Interviewer: How does a small helical protein grip a surface where exposed hydrophobic side chains lie among charges of both signs? That is the problem posed by this site on a type II toxin-antitoxin system PemK/MazF family toxin from Fodinicola.

The target sequence is: MARHRSGPAVPETSVLLRGEVWRVVVLNQVERLVVVVGHQQLTAAREDALVADFDQAPVPRTSLLEVPVDDPVAGVVRAMTVAPLRKRWFAERIGRMDDDTMEQVDIALRAALDL

The starting minibinder, 68 residues long, is: MERTLETVERIAEKLVRLSGSDEARKLLKEFRNTKKSAKGDPEEEKLAVDFFWNKLRGYIFYYPDLFN

This is the structural model for those sequences.
Amino acid sequence: MARHRSGPAVPETSVLLRGEVWRVVVLNQVERLVVVVGHQQLTAAREDALVADFDQAPVPRTSLLEVPVDDPVAGVVRAMTVAPLRKRWFAERIGRMDDDTMEQVDIALRAALDL
Amino acid sequence: MERTLETVERIAEKLVRLSGSDEARKLLKEFRNTKKSAKGDPEEEKLAVDFFWNKLRGYIFYYPDLFN
Repeated sequence: MARHRSGPAVPETSVLLRGEVWRVVVLNQVERLVVVVGHQQLTAAREDALVADFDQAPVPRTSLLEVPVDDPVAGVVRAMTVAPLRKRWFAERIGRMDDDTMEQVDIALRAALDL
Repeated sequence: MERTLETVERIAEKLVRLSGSDEARKLLKEFRNTKKSAKGDPEEEKLAVDFFWNKLRGYIFYYPDLFN
């Protein structure tokens, strides 16, 4: 199967949904897991998506800003790491967190922003 | 503080000193590799600065003086 390069600024809108964990390859140098946290309509309309780091290293829980996750894979969401990433860096969808886990992520995101 | 390749590297080095962690050392190594790969390409250099700046900002919660 040949994948042609995405050309325009509007990729397929069903590709990045809030709560999805993705493997990204940044600048062909840095491979990371991230979770999509941005508003779905903004994600669909923009060339970037707001994400938070999804850390699979064994990291003890250290604060309310770090949310442990078991599904789709084991890891920790680091809410203080919210940043935009280019959609073209998104390489592989790993899965999507359940609603209860995303509720905990939302609490952590509000705390990270002092809201 | 200006967002430049130099300041990103300095902040990453400070994070290594403050944390002593393998995670911070890996981040510094990744930045240095990315800087080398992006050399001579202003667009890639800007993207590298922006990406690593945002990564390093995630550590202010643990190290409030990191960017000072």

Designer: It has to cover the greasy patches without burying a charge that has no partner. This binder approaches with helices 2 and 3, which lie mostly against the target's strands and loops. Every structure and every shift in binding here comes from computation, not experiment.

Interviewer: The starting sequence is our working design. What does Tyr62→Asn do to it?

Designer: It is predicted to destabilize the complex severely. Tyr62, on helix 3, hydrogen-bonds to target Glu66, and with asparagine there is no reliable model of the complex. The shorter side chain may not reach, though that alone need not account for so large a loss.

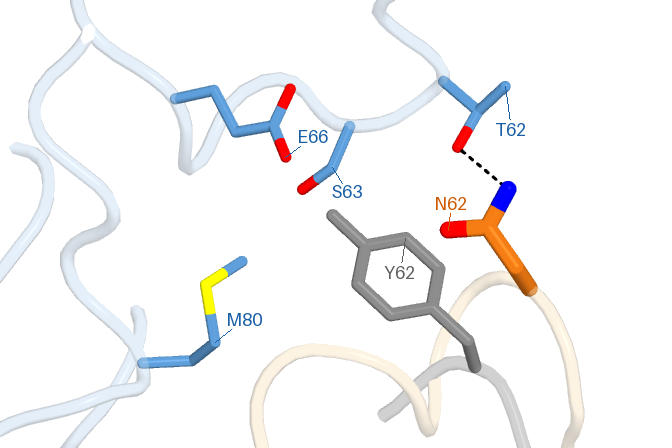
Tyr62→Asn, with the old side chain in gray, the new one in orange, and target residues including Glu66 and Met80 in blue. Dashes in these pictures mark polar contacts in a single prediction; the discussion ignores those that don't recur across predictions.

Interviewer: What about Ser37→Thr + Lys55→Ile + Gly58→Arg?

Designer: That variant is expected to be a weaker binder. In the working design, Ser37 rests against target Gln29, Lys55 pairs with target Asp53, and Gly58 grazes target Met80 and Thr81. The variant cannot be placed with confidence, and no single mutation can be blamed.

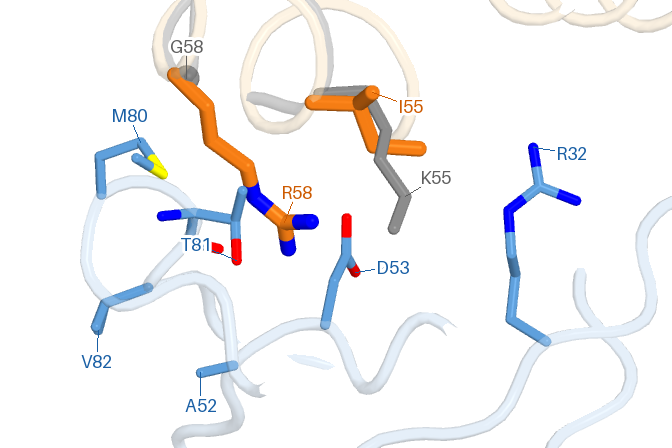
Gly58→Arg and Lys55→Ile, laid onto the earlier design's pose, near target Arg32, Asp53, Met80 and Thr81.

Interviewer: And Ser37→Ala alone?

Designer: The calculation strongly disfavors it. Alanine removes only the hydroxyl from this helix 2 residue beside target Gln29, yet the binding arrangement becomes uncertain. I infer that a small polar group matters here.

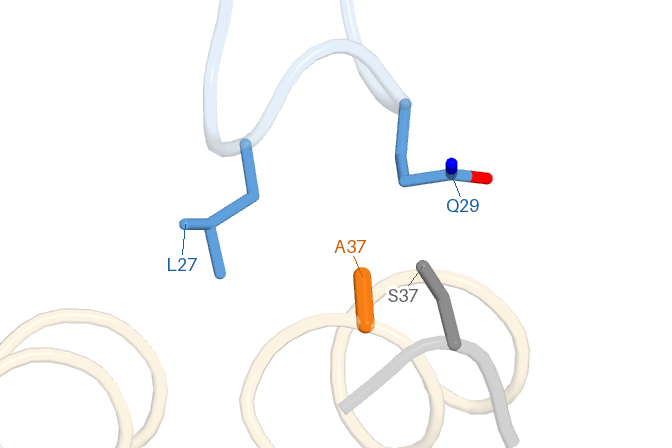
Ser37→Ala beside target Leu27 and Gln29.

Interviewer: How does Glu44→Phe + Phe52→Ile fare?

Designer: It is predicted to bind far more weakly. On helix 3, Glu44 only brushes target Leu27, while Phe52 lies against target Val30. With no trustworthy structure for the variant, the contacts cannot tell us why.

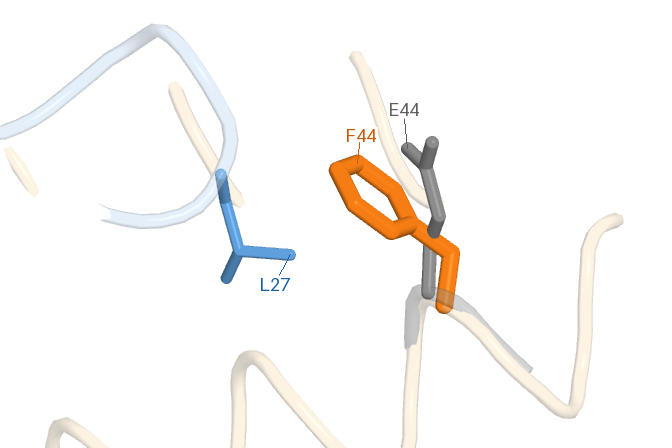
Glu44→Phe, laid onto the earlier design's pose, near target Leu27.

Interviewer: What happens with Phe51→Ala?

Designer: We should expect a much weaker binder. The Phe51 ring reaches from helix 3 into a hydrophobic patch formed by target Val26, Val30 and Leu85. Alanine probably leaves that patch uncovered, and no convincing complex emerges.

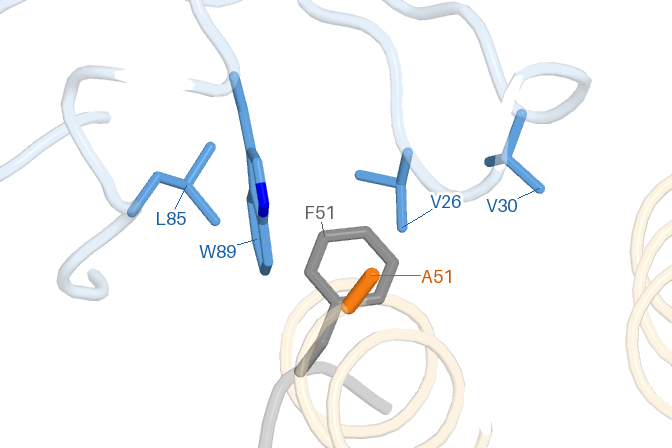
Phe51→Ala among target Val26, Val30, Leu85 and Trp89.

Interviewer: And Leu47→Asp?

Designer: That is predicted to stabilize the complex greatly, and it becomes the working design. Leu47, on helix 3, sits against target Leu27 and Trp89. Aspartate keeps both contacts and adds salt bridges to target Arg86 and Arg88. The position looks hydrophobic from leucine's partners, but it borders positive charges, and pairing with them probably explains the gain.

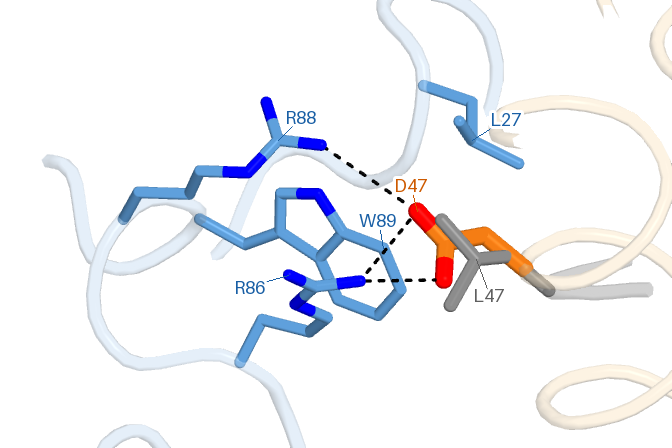
Leu47→Asp with target Leu27, Arg86, Arg88 and Trp89.

Interviewer: From there, what does Asn33→Ser + Lys55→Glu give?

Designer: Weaker predicted binding, so neither is kept. On helix 2, Ser33 turns a faint contact with target Gln29 into a hydrogen bond. On helix 3, Lys55 pairs with target Asp53 but lies near the positive target Arg32, whereas glutamate pairs with that arginine. Both changes look reasonable, so the contacts leave the loss unexplained.

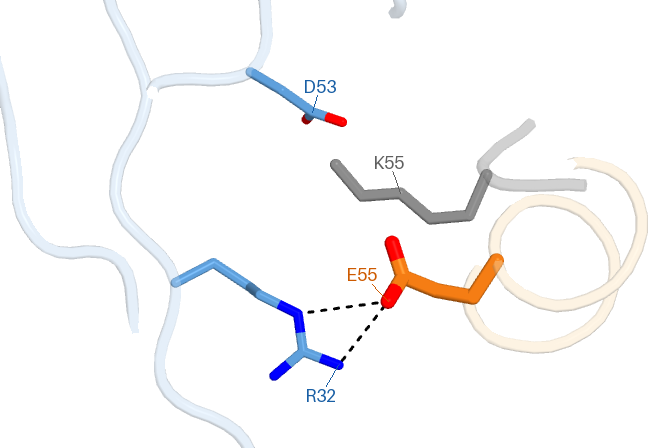
Lys55→Glu with target Arg32 and Asp53.

Interviewer: What of Glu23→Gln + Thr34→Ala + Glu43→Trp?

Designer: The set is heavily disfavored by the calculation. In the working design, Glu23 and Glu43 form salt bridges to target Arg61 and Arg86 respectively, and Thr34 leans on target Leu27 and Gln29. Losing both charges and some packing could be costly, but the variant's placement is too uncertain to say.

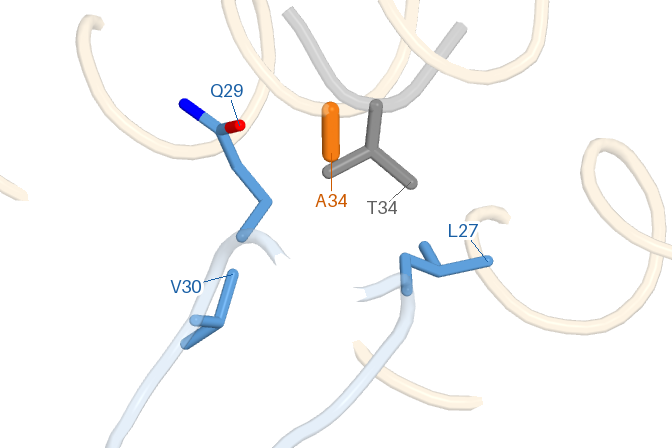
Thr34→Ala near target Leu27, Gln29 and Val30.

Interviewer: How about Thr34→Val + Lys55→Glu + Gly58→Ala?

Designer: This variant is predicted to bind more tightly, and all three mutations carry forward. Val34 keeps threonine's contacts with target Leu27 and Gln29 using a more hydrophobic side chain, and Ala58 gains packing against target Thr81. Glu55 pairs with target Arg32, though it sits near the negative target Asp53. Since Glu55 also appears in a disfavored pair, the credit belongs only to the combination.

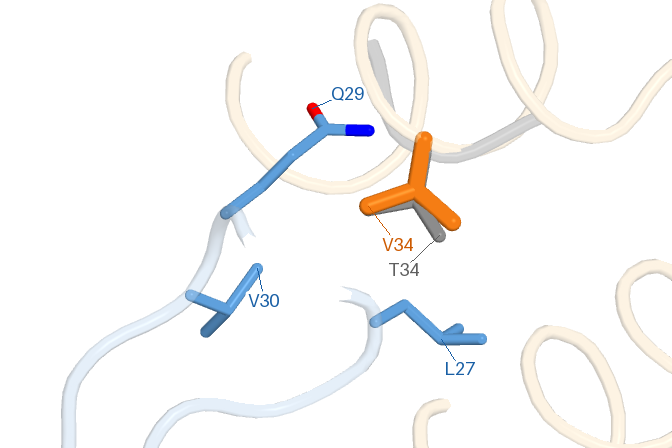
Thr34→Val near target Leu27, Gln29 and Val30.

Interviewer: What does Glu44→Leu do?

Designer: It is predicted to destabilize the complex. Glu44 now lies against target Leu27, and leucine, although greasier, hardly reaches it. Removing a negative charge near the target's arginines may also contribute.

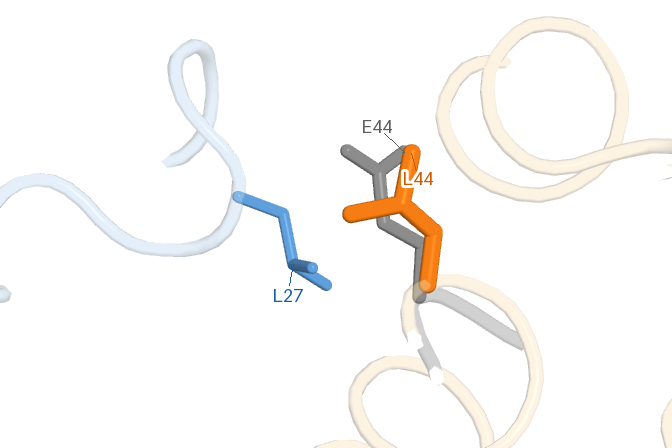
Glu44→Leu beside target Leu27.

Interviewer: And Glu30→Ser + Phe61→Tyr?

Designer: Much weaker binding is predicted. Glu30, on helix 2, covers target Val30 and forms a salt bridge with target Arg32, while serine loses the bridge and scarcely touches the surface. On helix 3, the ring at 61 shifts from target Leu65 to Met80. The lost bridge is a plausible cause, but this round does not isolate it.

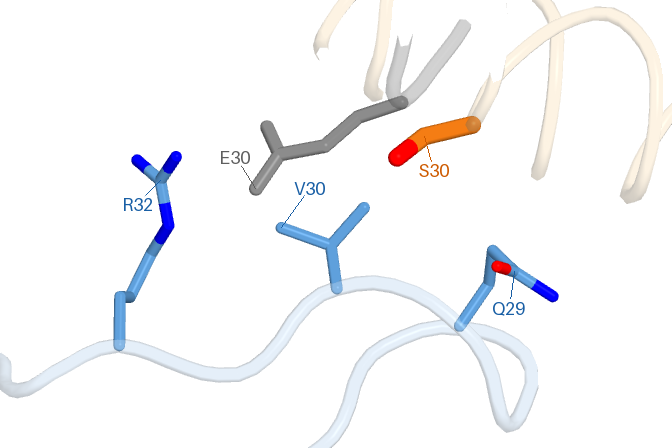
Glu30→Ser with target Gln29, Val30 and Arg32.

Interviewer: What comes of Ile60→Leu + Tyr62→Asp?

Designer: Predicted binding is essentially unchanged, and the working design stays. Position 60 has no lasting contact either way. Asp62 gives up tyrosine's hydrogen bonds to target Arg61 and Glu66, so those bonds appear dispensable in this setting, unless Leu60 somehow compensates.

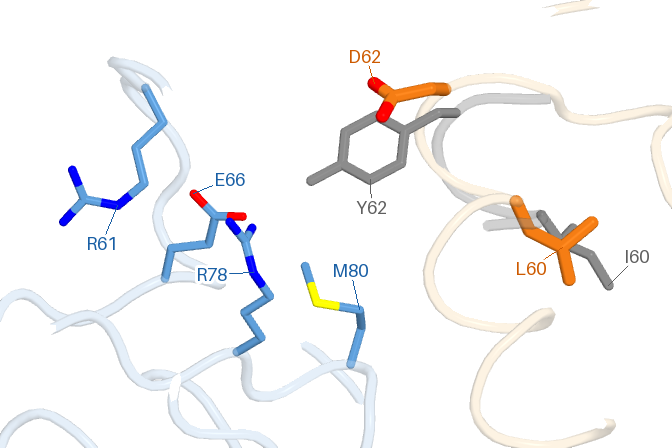
Tyr62→Asp and Ile60→Leu with target Arg61, Glu66, Arg78 and Met80.

Interviewer: And Lys14→Arg + Tyr59→Lys?

Designer: The calculation favors the pair, and both join the working design. Neither position 14, on helix 1, nor position 59, on helix 3, touches the target consistently before or after. Their contacts do not explain the gain; an effect on the binder's own fold is one possibility.

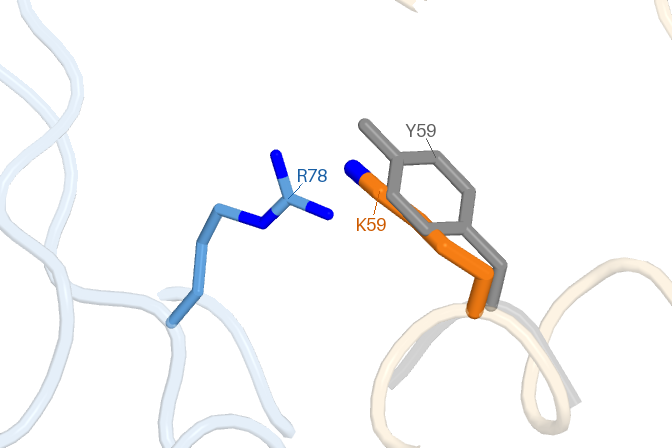
Tyr59→Lys with target Arg78.

Interviewer: How does Ala12→Leu + Glu44→Leu + Tyr62→Glu compare?

Designer: It is expected to be a weaker binder. Position 12, on helix 1, stays off the interface. Leu44 again loosens the contact with target Leu27, and Glu62 loses the hydrogen bond to target Glu66. Leu44 is disfavored on its own, so it may account for some of this.

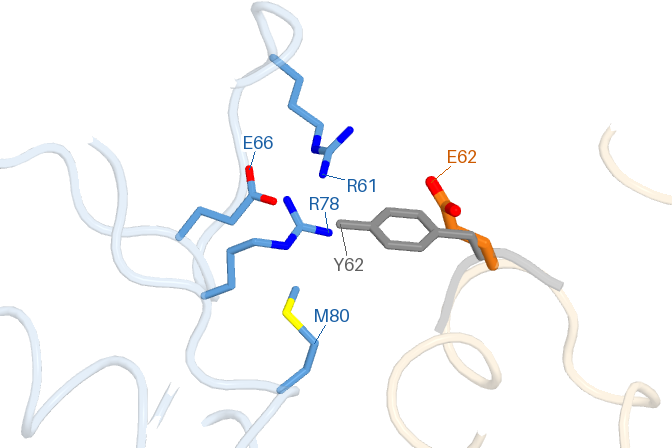
Tyr62→Glu with target Arg61, Glu66, Arg78 and Met80.

Interviewer: What about Glu43→Gln + Ala48→Asn?

Designer: Together they are predicted to destabilize the complex substantially. Glu43, on helix 3, now pairs with target Arg88, and neutral glutamine makes no lasting contact. Ala48 skims target Leu27, and asparagine adds only glancing contacts with target Val26 and Trp89. Binder Glu44 takes over the bridge to Arg88, apparently without making up the loss.

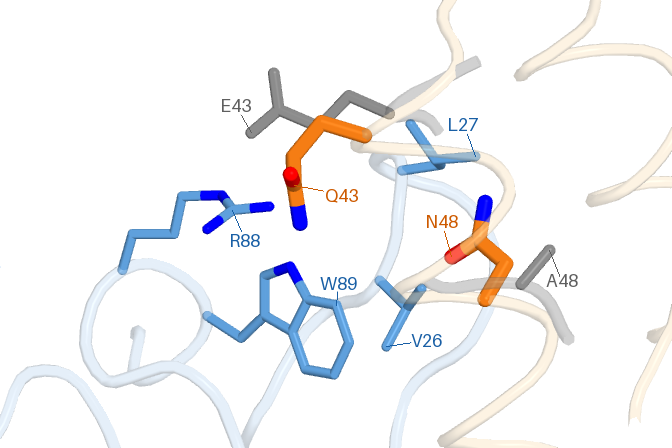
Ala48→Asn and Glu43→Gln with target Val26, Leu27, Arg88 and Trp89.

Interviewer: And Glu43→Asp + Glu55→Asp?

Designer: That variant is predicted to bind far more weakly. Both charges remain, but each side chain is one carbon shorter. Binder Asp55 still pairs with target Arg32, whereas Asp43 loses target Arg88. Reach may therefore matter at 43, although the two mutations are not separated.

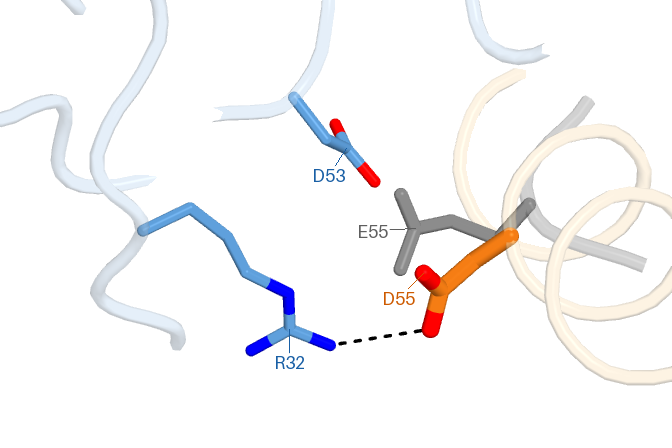
Glu55→Asp with target Arg32 and Asp53.

Interviewer: What does Phe52→Tyr do?

Designer: It is disfavored by the calculation. Phe52 now only grazes target Val30, and tyrosine adds little beyond a light touch on target Arg32. Meanwhile binder Val34 loses its packing against target Leu27, and Phe51 against target Val30, suggesting that the hydroxyl disturbs the surrounding fit.

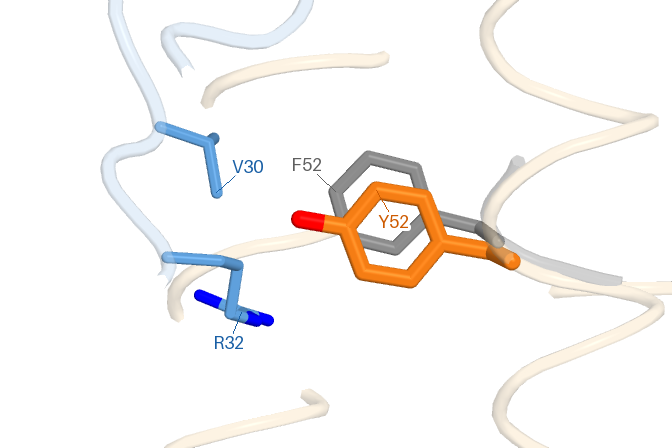
Phe52→Tyr near target Val30 and Arg32.

Interviewer: And Glu30→Asn + Phe51→Tyr + Tyr62→Gln?

Designer: A far weaker binder is expected. Asn30 stays against target Val30 but loses the salt bridge to target Arg32. Tyr51 hydrogen-bonds to that arginine while giving up target Val30, and Gln62 loses target Glu66. Several contacts erode together, so the blame cannot be divided.

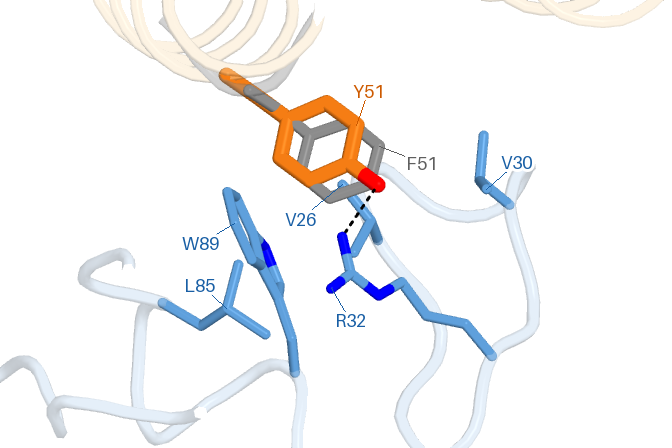
Phe51→Tyr among target Val26, Val30, Arg32, Leu85 and Trp89.

Interviewer: Which design comes out best overall?

Designer: The one carrying Lys14→Arg + Thr34→Val + Leu47→Asp + Lys55→Glu + Gly58→Ala + Tyr59→Lys. It is predicted to bind far more tightly than the start, with a confidently modelled interface.

Its sequence is: MERTLETVERIAERLVRLSGSDEARKLLKEFRNVKKSAKGDPEEEKDAVDFFWNELRAKIFYYPDLFN

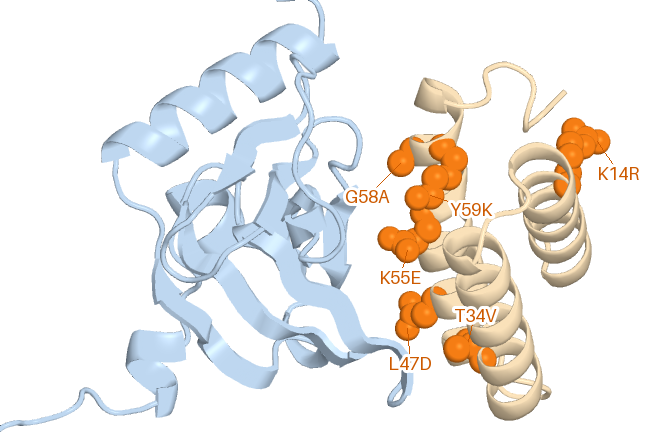
The whole final complex, with the target in pale blue, the binder in pale orange, and side chains that differ from the start as orange spheres.

Interviewer: So what does this target want from a binder?

Designer: The predictions favor a hydrophobic center flanked by acidic side chains. At the center, binder Phe51 covers target Val26, Val30 and Leu85. On one side, aspartate at 47, the clearest single gain, meets target Arg86 and Arg88, supported by glutamates at 43 and 44. On the other, glutamates at 30 and 55 meet target Arg32.

They also favor serine at 37, which hydrogen-bonds to target Gln29. Valine at 34 and alanine at 58 supply compact packing, though their evidence comes only as a set with Glu55. Binder Phe61 covers target Leu65 and Met80, and tyrosine is the safer choice at 62, although one variant tolerates aspartate.

The calculations argue against alanine at 37 or 51, leucine at 44 and tyrosine at 52. Less directly, since those mutations come in combinations, they also argue against shortening or neutralizing the glutamates at 30 and 43. An acidic side chain seems to help most where it can reach one of the target's arginines.